A minibinder against a MoaD/ThiS family protein

A phenylalanine on a strand of the target, a MoaD/ThiS family protein from the TACK group, lay where both interface helices of a 91-residue minibinder could reach it. All structures and outcomes described here were computed, and none was measured.

Target sequence: MEGGGLRVKVVLASIYREAAGVKELDLNLPEGATLRDLLLKLAELYGGPFTRLMAEDGSISRDALLFVNGMSLRDASSKLKEGDFVFIASENVEAEASFIKNK

Starting binder: MSFIERVRKKLKSLHDIEQEYKEAMGGRYTKEVQRNVRKEISSVMLNLIASKKELTPSEKEKVEEVKAFLEDYVEGKVSDEETREFIKNLN

Predicted starting complex, target first:
């Protein structure tokens, strides 16, 4: 039995929802997976703004609103656990406001 | 666009994001979670306000209104309707 993984729910808003084309997804990650592993997985899946969520030095973009279980989490080495609820949005409103007005 | 309009639009967007998170999280969106999320929103707003070195007297007055609102917002002293009304009337 392959019971050594963990499953997280990822909810996307702002440019991340637009880039992924989905509002939410469930991801299976290896046991011991960190926030870094999650963010790299999202960048692999969707590209675009996800590739800019985390810098080379592991710091998370200042534009990102990233919450795990309702707590702002910005330490990429933090371990995730089964059932974690991850929310990712952008606080960069100027680009979004422009798109909204044009529609 | 004016600076106050930038502040208004950013606050609206951040509150919309908070409401999306509340809906998605459902019953797990406790009062403690709301406070934590709104503290982050408040921090973003205060950083935007601080980014402009010189404010006109009119801008200073509006900024003080926003700061007072943010305190009540984080403390849960304003309803979602009161929040939308504040944002709508911020000019």
């Amino acid at each position: 039995m392959e019971g050594g993984g963990l499953r997280v729910k990822v909810v996307l808003a702002s440019i991340y929802r637009e880039a992924a084309g989905v509002k939410e997804l469930d991801l299976n990650l290896p046991e011991g997976a960190t926030l870094r592993d999650l963010l790299l997985k999202l960048a692999e899946l969707y590209g675009g703004p996800f590739t800019r969520l985390m810098a080379e030095d592991g710091s998370i973009s200042r534009d990102a609103l990233l919450f795990v279980n309702g707590m702002s989490l910005r330490d990429a080495s933090s371990k995730l656990k089964e059932g974690d609820f991850v929310f990712i949005a952008s606080e960069n409103v100027e680009a979004e406001a422009s798109f909204i007005k044009n529609k | 666009m004016s600076f106050i309009e930038r502040v208004r639009k950013k606050l609206k967007s951040l509150h919309d994001i908070e409401q999306e998170y509340k809906e998605a999280m459902g019953g797990r969106y406790t009062k403690e979670v709301q406070r934590n999320v709104r503290k982050e929103i408040s921090s973003v707003m205060l950083n935007l306000i601080a980014s402009k070195k010189e404010l006109t007297p009119s801008e200073k007055e509006k900024v003080e209104e926003v700061k007072a609102f943010l305190e009540d917002y984080v403390e849960g002293k304003v309803s979602d309707e009161e929040t939308r009304e504040f944002i709508k009337n911020l000019n």

That residue, Phe67, formed a hydrophobic patch with the target's Leu65, Phe85 and Phe87, bordered by Arg17 and Glu91. Each candidate was made from and compared with the template, the best design so far.

For Met25Thr, in helix 1, the model expected binding to hold. Threonine kept target Phe85 but no longer reached Asn69. Binder Arg28 also lost its hydrogen bond to Asn69, and binder Tyr21 its packing against target Gly70, apparently at little cost. The starting design remained the template.

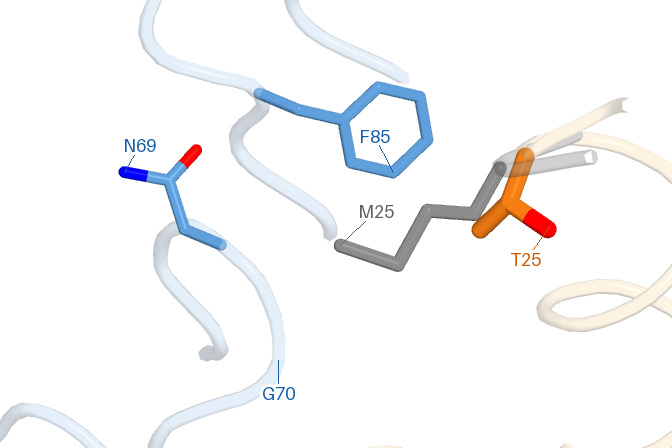
Met25Thr beside target Asn69, Gly70 and Phe85, with the old side chain gray, the new one orange and target residues blue. In every panel, a dashed line is a polar contact in that particular model; a bond that most other predictions lack is treated as absent in the text.

The next substitutions were Arg6Asp, Lys10Tyr and Arg28Ser, and the predicted hold was far looser. In helix 1, positions 6 and 10 traded salt bridges with target Glu94 and Glu91 for contacts around Phe99, while the loop serine lost Asn69. Removing positive charge near acidic residues may have hurt, though no substitution was isolated.

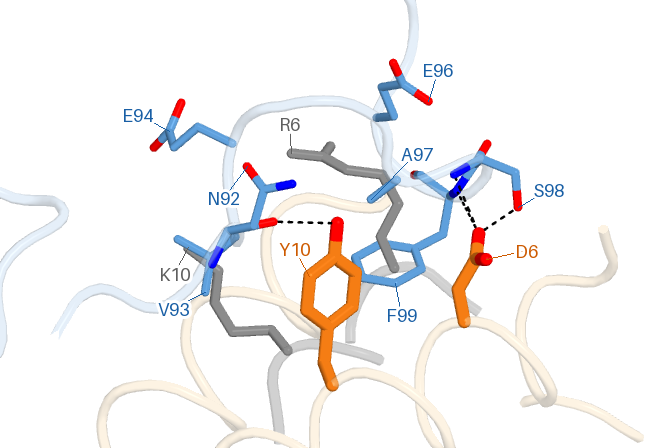
Lys10Tyr and Arg6Asp near target Val93, Glu94, Ser98 and Phe99.

With Arg28Leu and Val33Gln, modelled binding appeared greatly diminished. Leucine lost the hydrogen bond to target Asn69, while glutamine, in helix 2, bonded to that residue's backbone instead of resting on Gly70. Binder Tyr21 also came away from target Phe67, suggesting disturbed central packing.

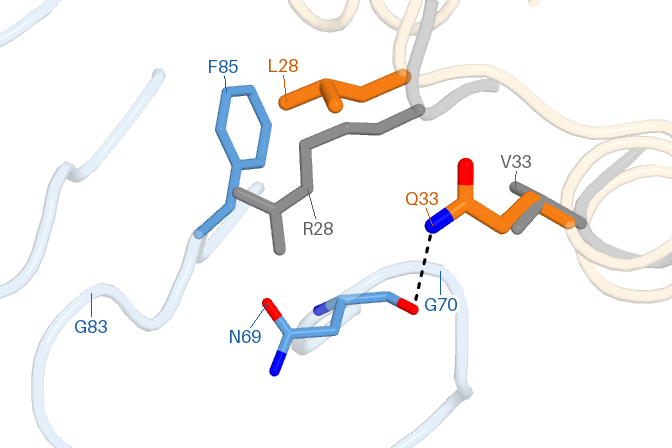
Val33Gln and Arg28Leu near target Asn69, Gly70 and Phe85.

Ala24Ile, Arg28Leu and Glu40Ala were made together, and predicted binding declined steeply. Positions 24 and 40 still met target Val11 and Phe67, and leucine exchanged Asn69 for Phe85. Binder Ile17 and Tyr21 lost target Leu65 and Phe85 respectively, so helix 1 may have sat less well.

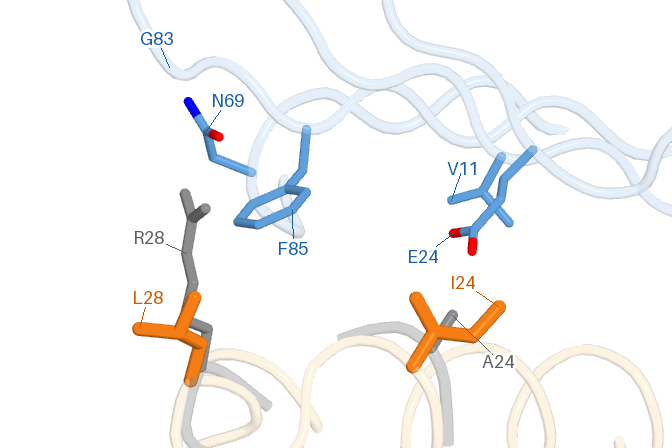
Ala24Ile and Arg28Leu near target Val11, Asn69 and Phe85.

Ile41Phe seemed to leave predicted affinity higher. Isoleucine in helix 2 had made no lasting contact, whereas phenylalanine reached target Leu65 and Phe67. The larger ring probably covered hydrophobic surface that had gone unused, and this candidate became the template.

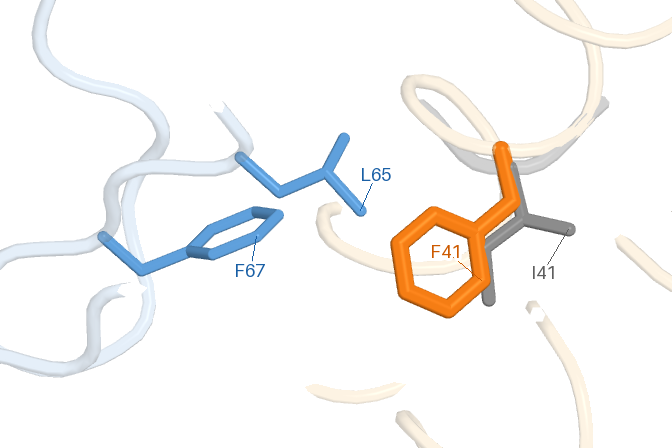
Ile41Phe beside target Leu65 and Phe67.

For Glu20Met, the model expected binding to stay level. A salt bridge from helix 1 to target Arg17 gave way to glancing contact with Ala13 and Arg17. The bridge may have contributed little, as is common where water competes for charges. The substitution was not kept.

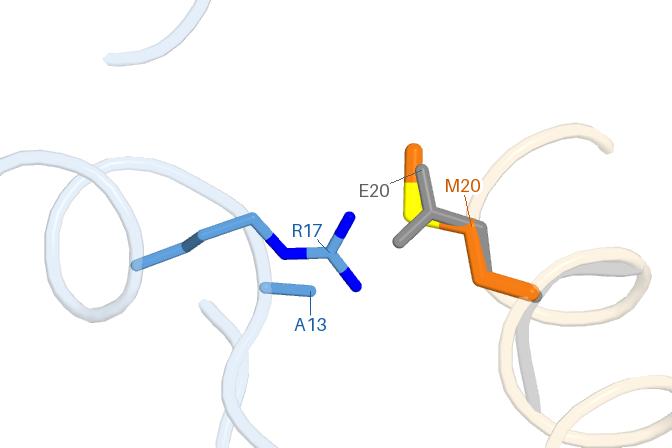
Glu20Met beside target Ala13 and Arg17.

Tyr21Phe came with Val44Arg, and the computed hold was tighter. Valine in helix 2 had only leaned on target Glu91. Arginine added a salt bridge to it, packing against Leu65 and hydrogen bonds to the backbone of Arg62 and Ala64, despite the target's nearby Arg74. Binder Phe21 lost target Gly70 but kept its aromatic neighbours. Arginine's reach and charge offered a plausible explanation, though the substitutions were not separated. Both entered the template.

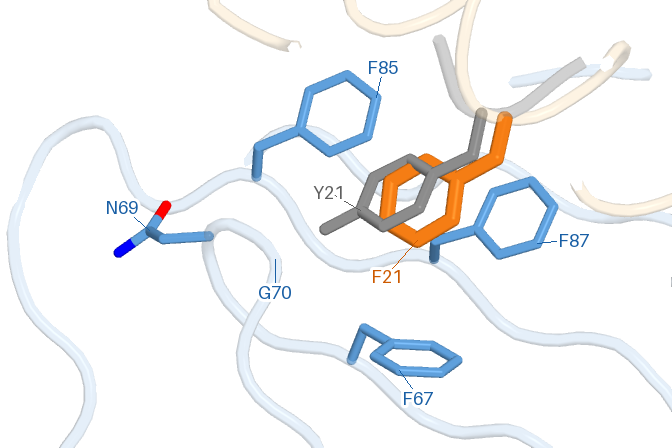
Tyr21Phe among target Phe67, Gly70, Phe85 and Phe87.

In the presence of Asp16Phe and Arg44Met, predicted binding appeared much weaker. Methionine preserved the packing on target Leu65 and Glu91 but none of arginine's polar bonds. Position 16, previously free, reached target Ile100, while binder Phe21 and Arg28 lost target Phe85 and Asn69. Either substitution could have contributed.

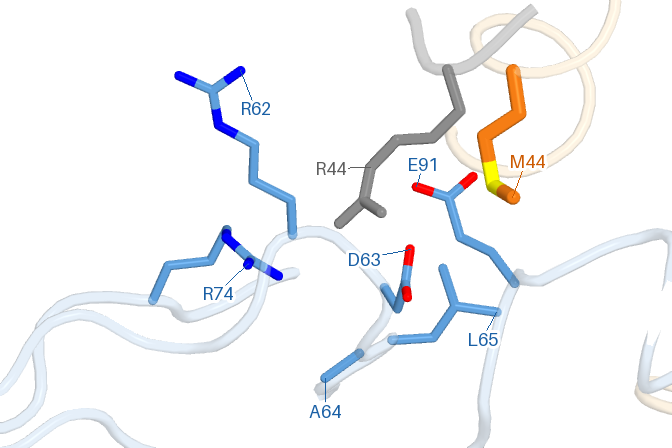
Arg44Met near target Arg62, Ala64, Leu65 and Glu91.

Helix 2 received Glu40Phe and Phe41Tyr, and the computed outcome was a large decline. Both rings lay against target Leu65 and Phe67, while binder Arg44 lost its contact with Leu65. Crowding, or a hydroxyl in a nonpolar setting, might have been responsible.

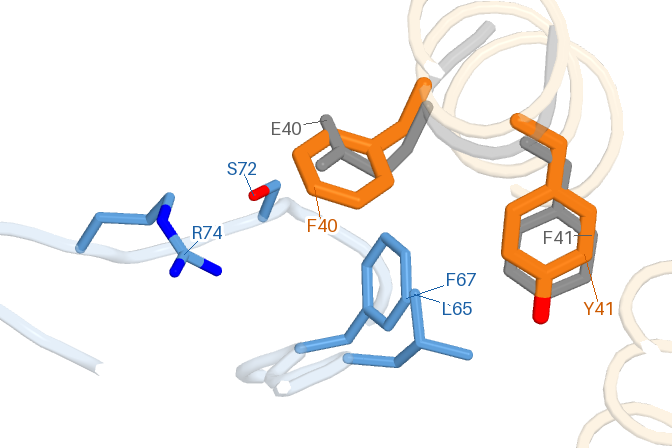
Glu40Phe and Phe41Tyr near target Leu65, Phe67 and Ser72.

Ala24Pro with Glu40Ala seemed to leave predicted affinity where it was, and the template stood. Proline kept target Val11 and added target Glu24, while alanine kept Phe67 but lost Ser72. The binder shifted, moving its Ile17 and Glu20 from target Phe87 and Arg17 toward Ser14, so gains may have offset losses.

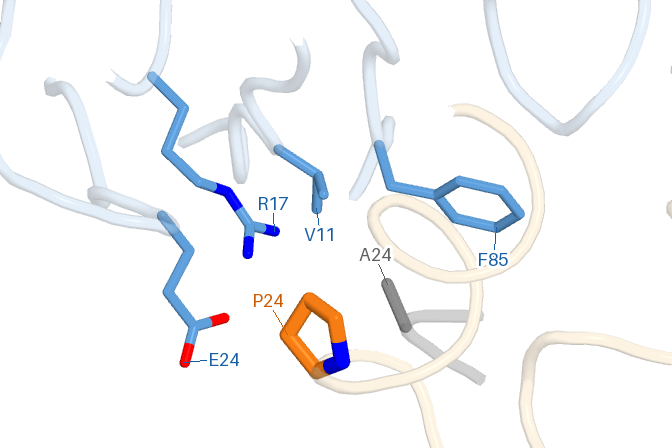
Ala24Pro near target Val11, Arg17, Glu24 and Phe85.

For Ser13Thr, Glu20Gln and Arg44His, the model expected binding to fall sharply. Threonine gained target Glu91 and Val93, and glutamine touched Arg17 without a salt bridge. Histidine hydrogen-bonded to Glu91 but missed Arg62, Ala64 and Leu65. Since removing the charge at binder position 20 had been tolerated, position 44 was a likelier cause.

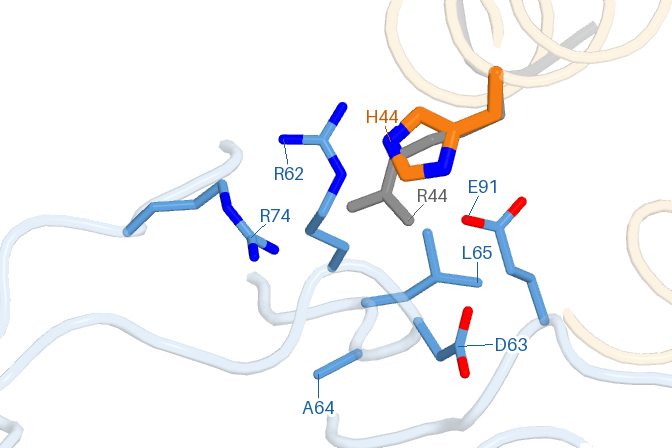
Arg44His near target Arg62, Ala64, Leu65 and Glu91.

The substitutions Ser13Lys, Val37Ala and Leu46Glu gave a tighter predicted hold. Where serine in helix 1 had lacked a partner, lysine lay along target Glu91 and Val93 and formed a salt bridge with Glu96. Alanine still met target Phe67, and binder position 46 stayed out of contact. Lysine's match to the acidic edge was the most visible explanation, though untested alone. All three joined the template.

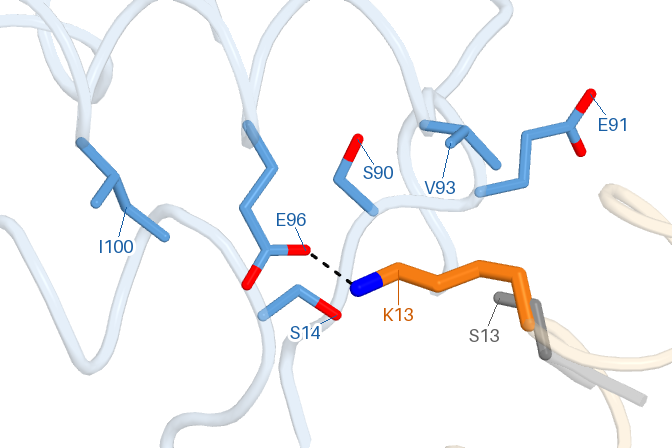
Ser13Lys near target Glu91, Val93 and Glu96.

With Lys10Phe, Met25Val and Arg44Ser, modelled binding appeared greatly diminished. Positions 10 and 44 both lost their salt bridges to target Glu91, although phenylalanine touched it and serine hydrogen-bonded to it. Valine lost target Gly70 and only grazed Phe85. Stripping Glu91 of both charged partners may have been costly.

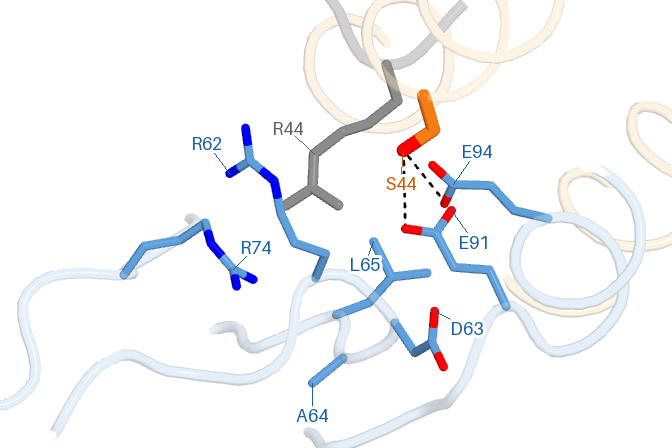
Arg44Ser near target Arg62, Ala64, Glu91 and Glu94.

Lys10Phe was then made alone, and the predicted outcome was essentially no change. Packing replaced the salt bridge with target Glu91. The preceding decline therefore seemed to require Met25Val, Arg44Ser or a combined effect. The template kept Lys10.

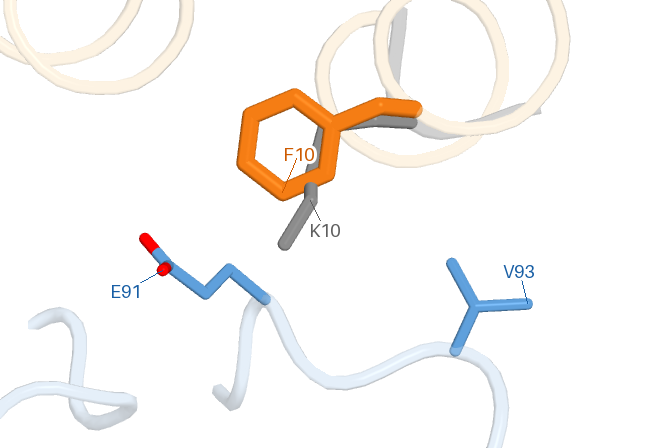
Lys10Phe beside target Glu91 and Val93.

Arg28Glu seemed to leave computed affinity unchanged and was not adopted. By now this loop arginine only brushed target Phe85, and glutamate found no stable partner. That tolerance did not settle its role in the starting design, where it had bonded to target Asn69.

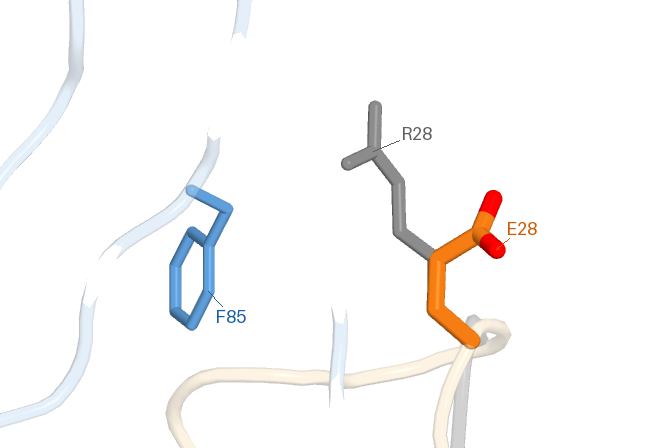
Arg28Glu near target Phe85.

For Glu20Met with Ala24Trp, the model expected binding to fall. Methionine lost the bridge to target Arg17, and both positions lost Phe87, although tryptophan kept Val11 and Phe85 and hydrogen-bonded to target Glu24. Glu20Met had been neutral on an earlier template, which pointed tentatively to tryptophan's bulk.

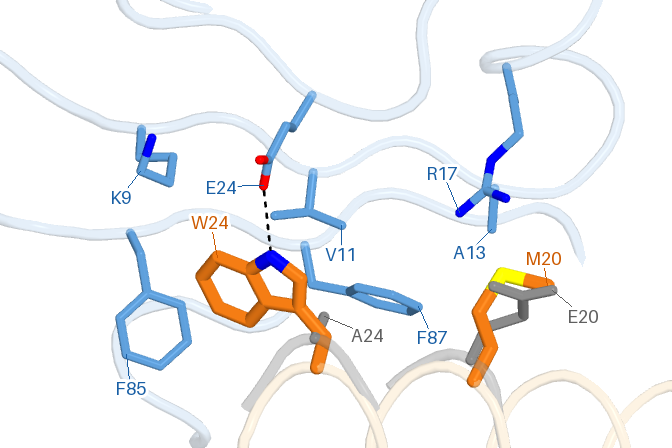
Ala24Trp and Glu20Met near target Val11, Arg17, Glu24 and Phe87.

Phe21His was paired with Arg44Val, and the predicted hold was neither tighter nor looser. Histidine retained target Phe67, Gly70 and Phe87, while valine kept only packing on Glu91. The contacts did not explain why losing arginine's bonds was tolerated here, a caution against blaming earlier declines on that loss alone. The template was unchanged.

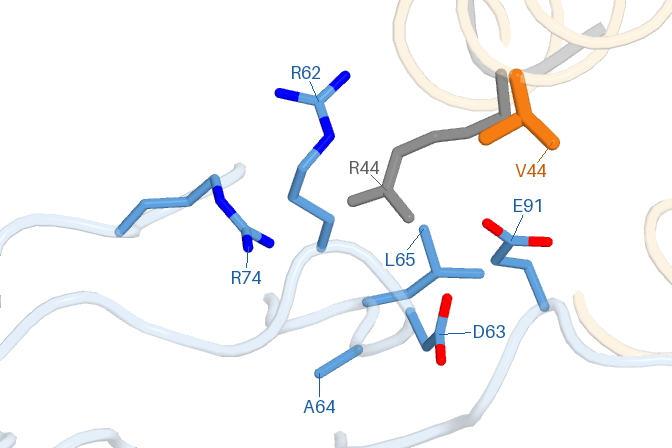
Arg44Val near target Arg62, Ala64, Leu65 and Glu91.

In the presence of Glu40Gly, computed binding appeared far weaker. Glycine lost the packing on target Leu65 and Phe67. Binder Asn36 also lost its hydrogen bond to the backbone of target Ser72, and binder Glu20 its contact with target Phe87. Because alanine had once been tolerated here, lost packing or a more flexible helix seemed likelier causes than lost charge.

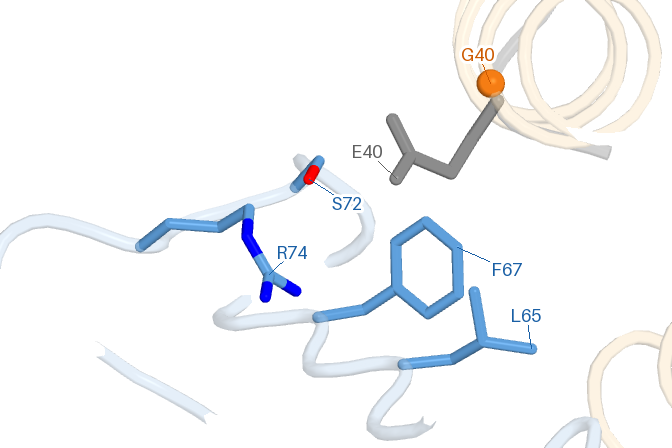
Glu40Gly near target Leu65, Phe67, Ser72 and Arg74.

The best design carried Ser13Lys, Tyr21Phe, Val37Ala, Ile41Phe, Val44Arg and Leu46Glu, and its predicted binding was far better than that of the start, with a confidently modelled interface.

Final binder: MSFIERVRKKLKKLHDIEQEFKEAMGGRYTKEVQRNARKEFSSRMENLIASKKELTPSEKEKVEEVKAFLEDYVEGKVSDEETREFIKNLN

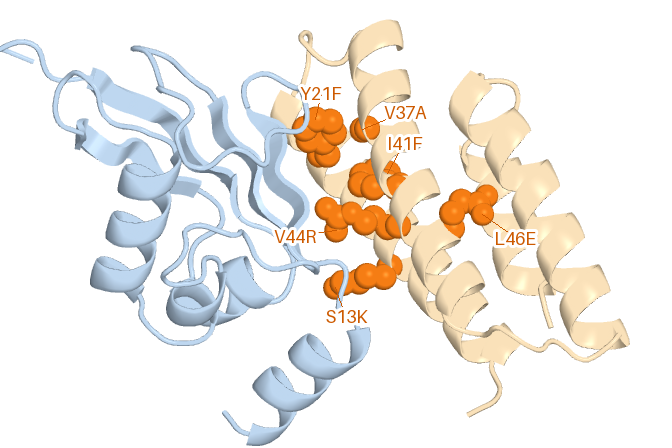
The final complex, with the target pale blue, the binder pale orange and side chains that differ from the start as orange spheres.

The predictions favored nonpolar cover over the target's Leu65, Phe67, Phe85 and Phe87, supplied by binder Ile17, Phe21, Ala24, Met25, Ala37 and Phe41. Phenylalanine at 41 was the only gain traced to a single substitution. Position 21 carried a ring throughout, position 24 seemed to suit a compact residue, and position 40 needed a side chain that reached target Phe67. By the target's Glu91 and Glu96, the predictions favored long, positive side chains, binder Lys13 and Arg44, although both arrived with other substitutions and valine at 44 was tolerated alongside His21.

Binder positions 10, 20, 25 and 28 each accepted a single substitution with little predicted effect. The clearest thing to avoid was glycine at 40. With less certainty, the predictions also disfavored isoleucine or tryptophan at 24, phenylalanine at 40 together with tyrosine at 41, and removing several positive charges from the residues facing the target's acidic edge.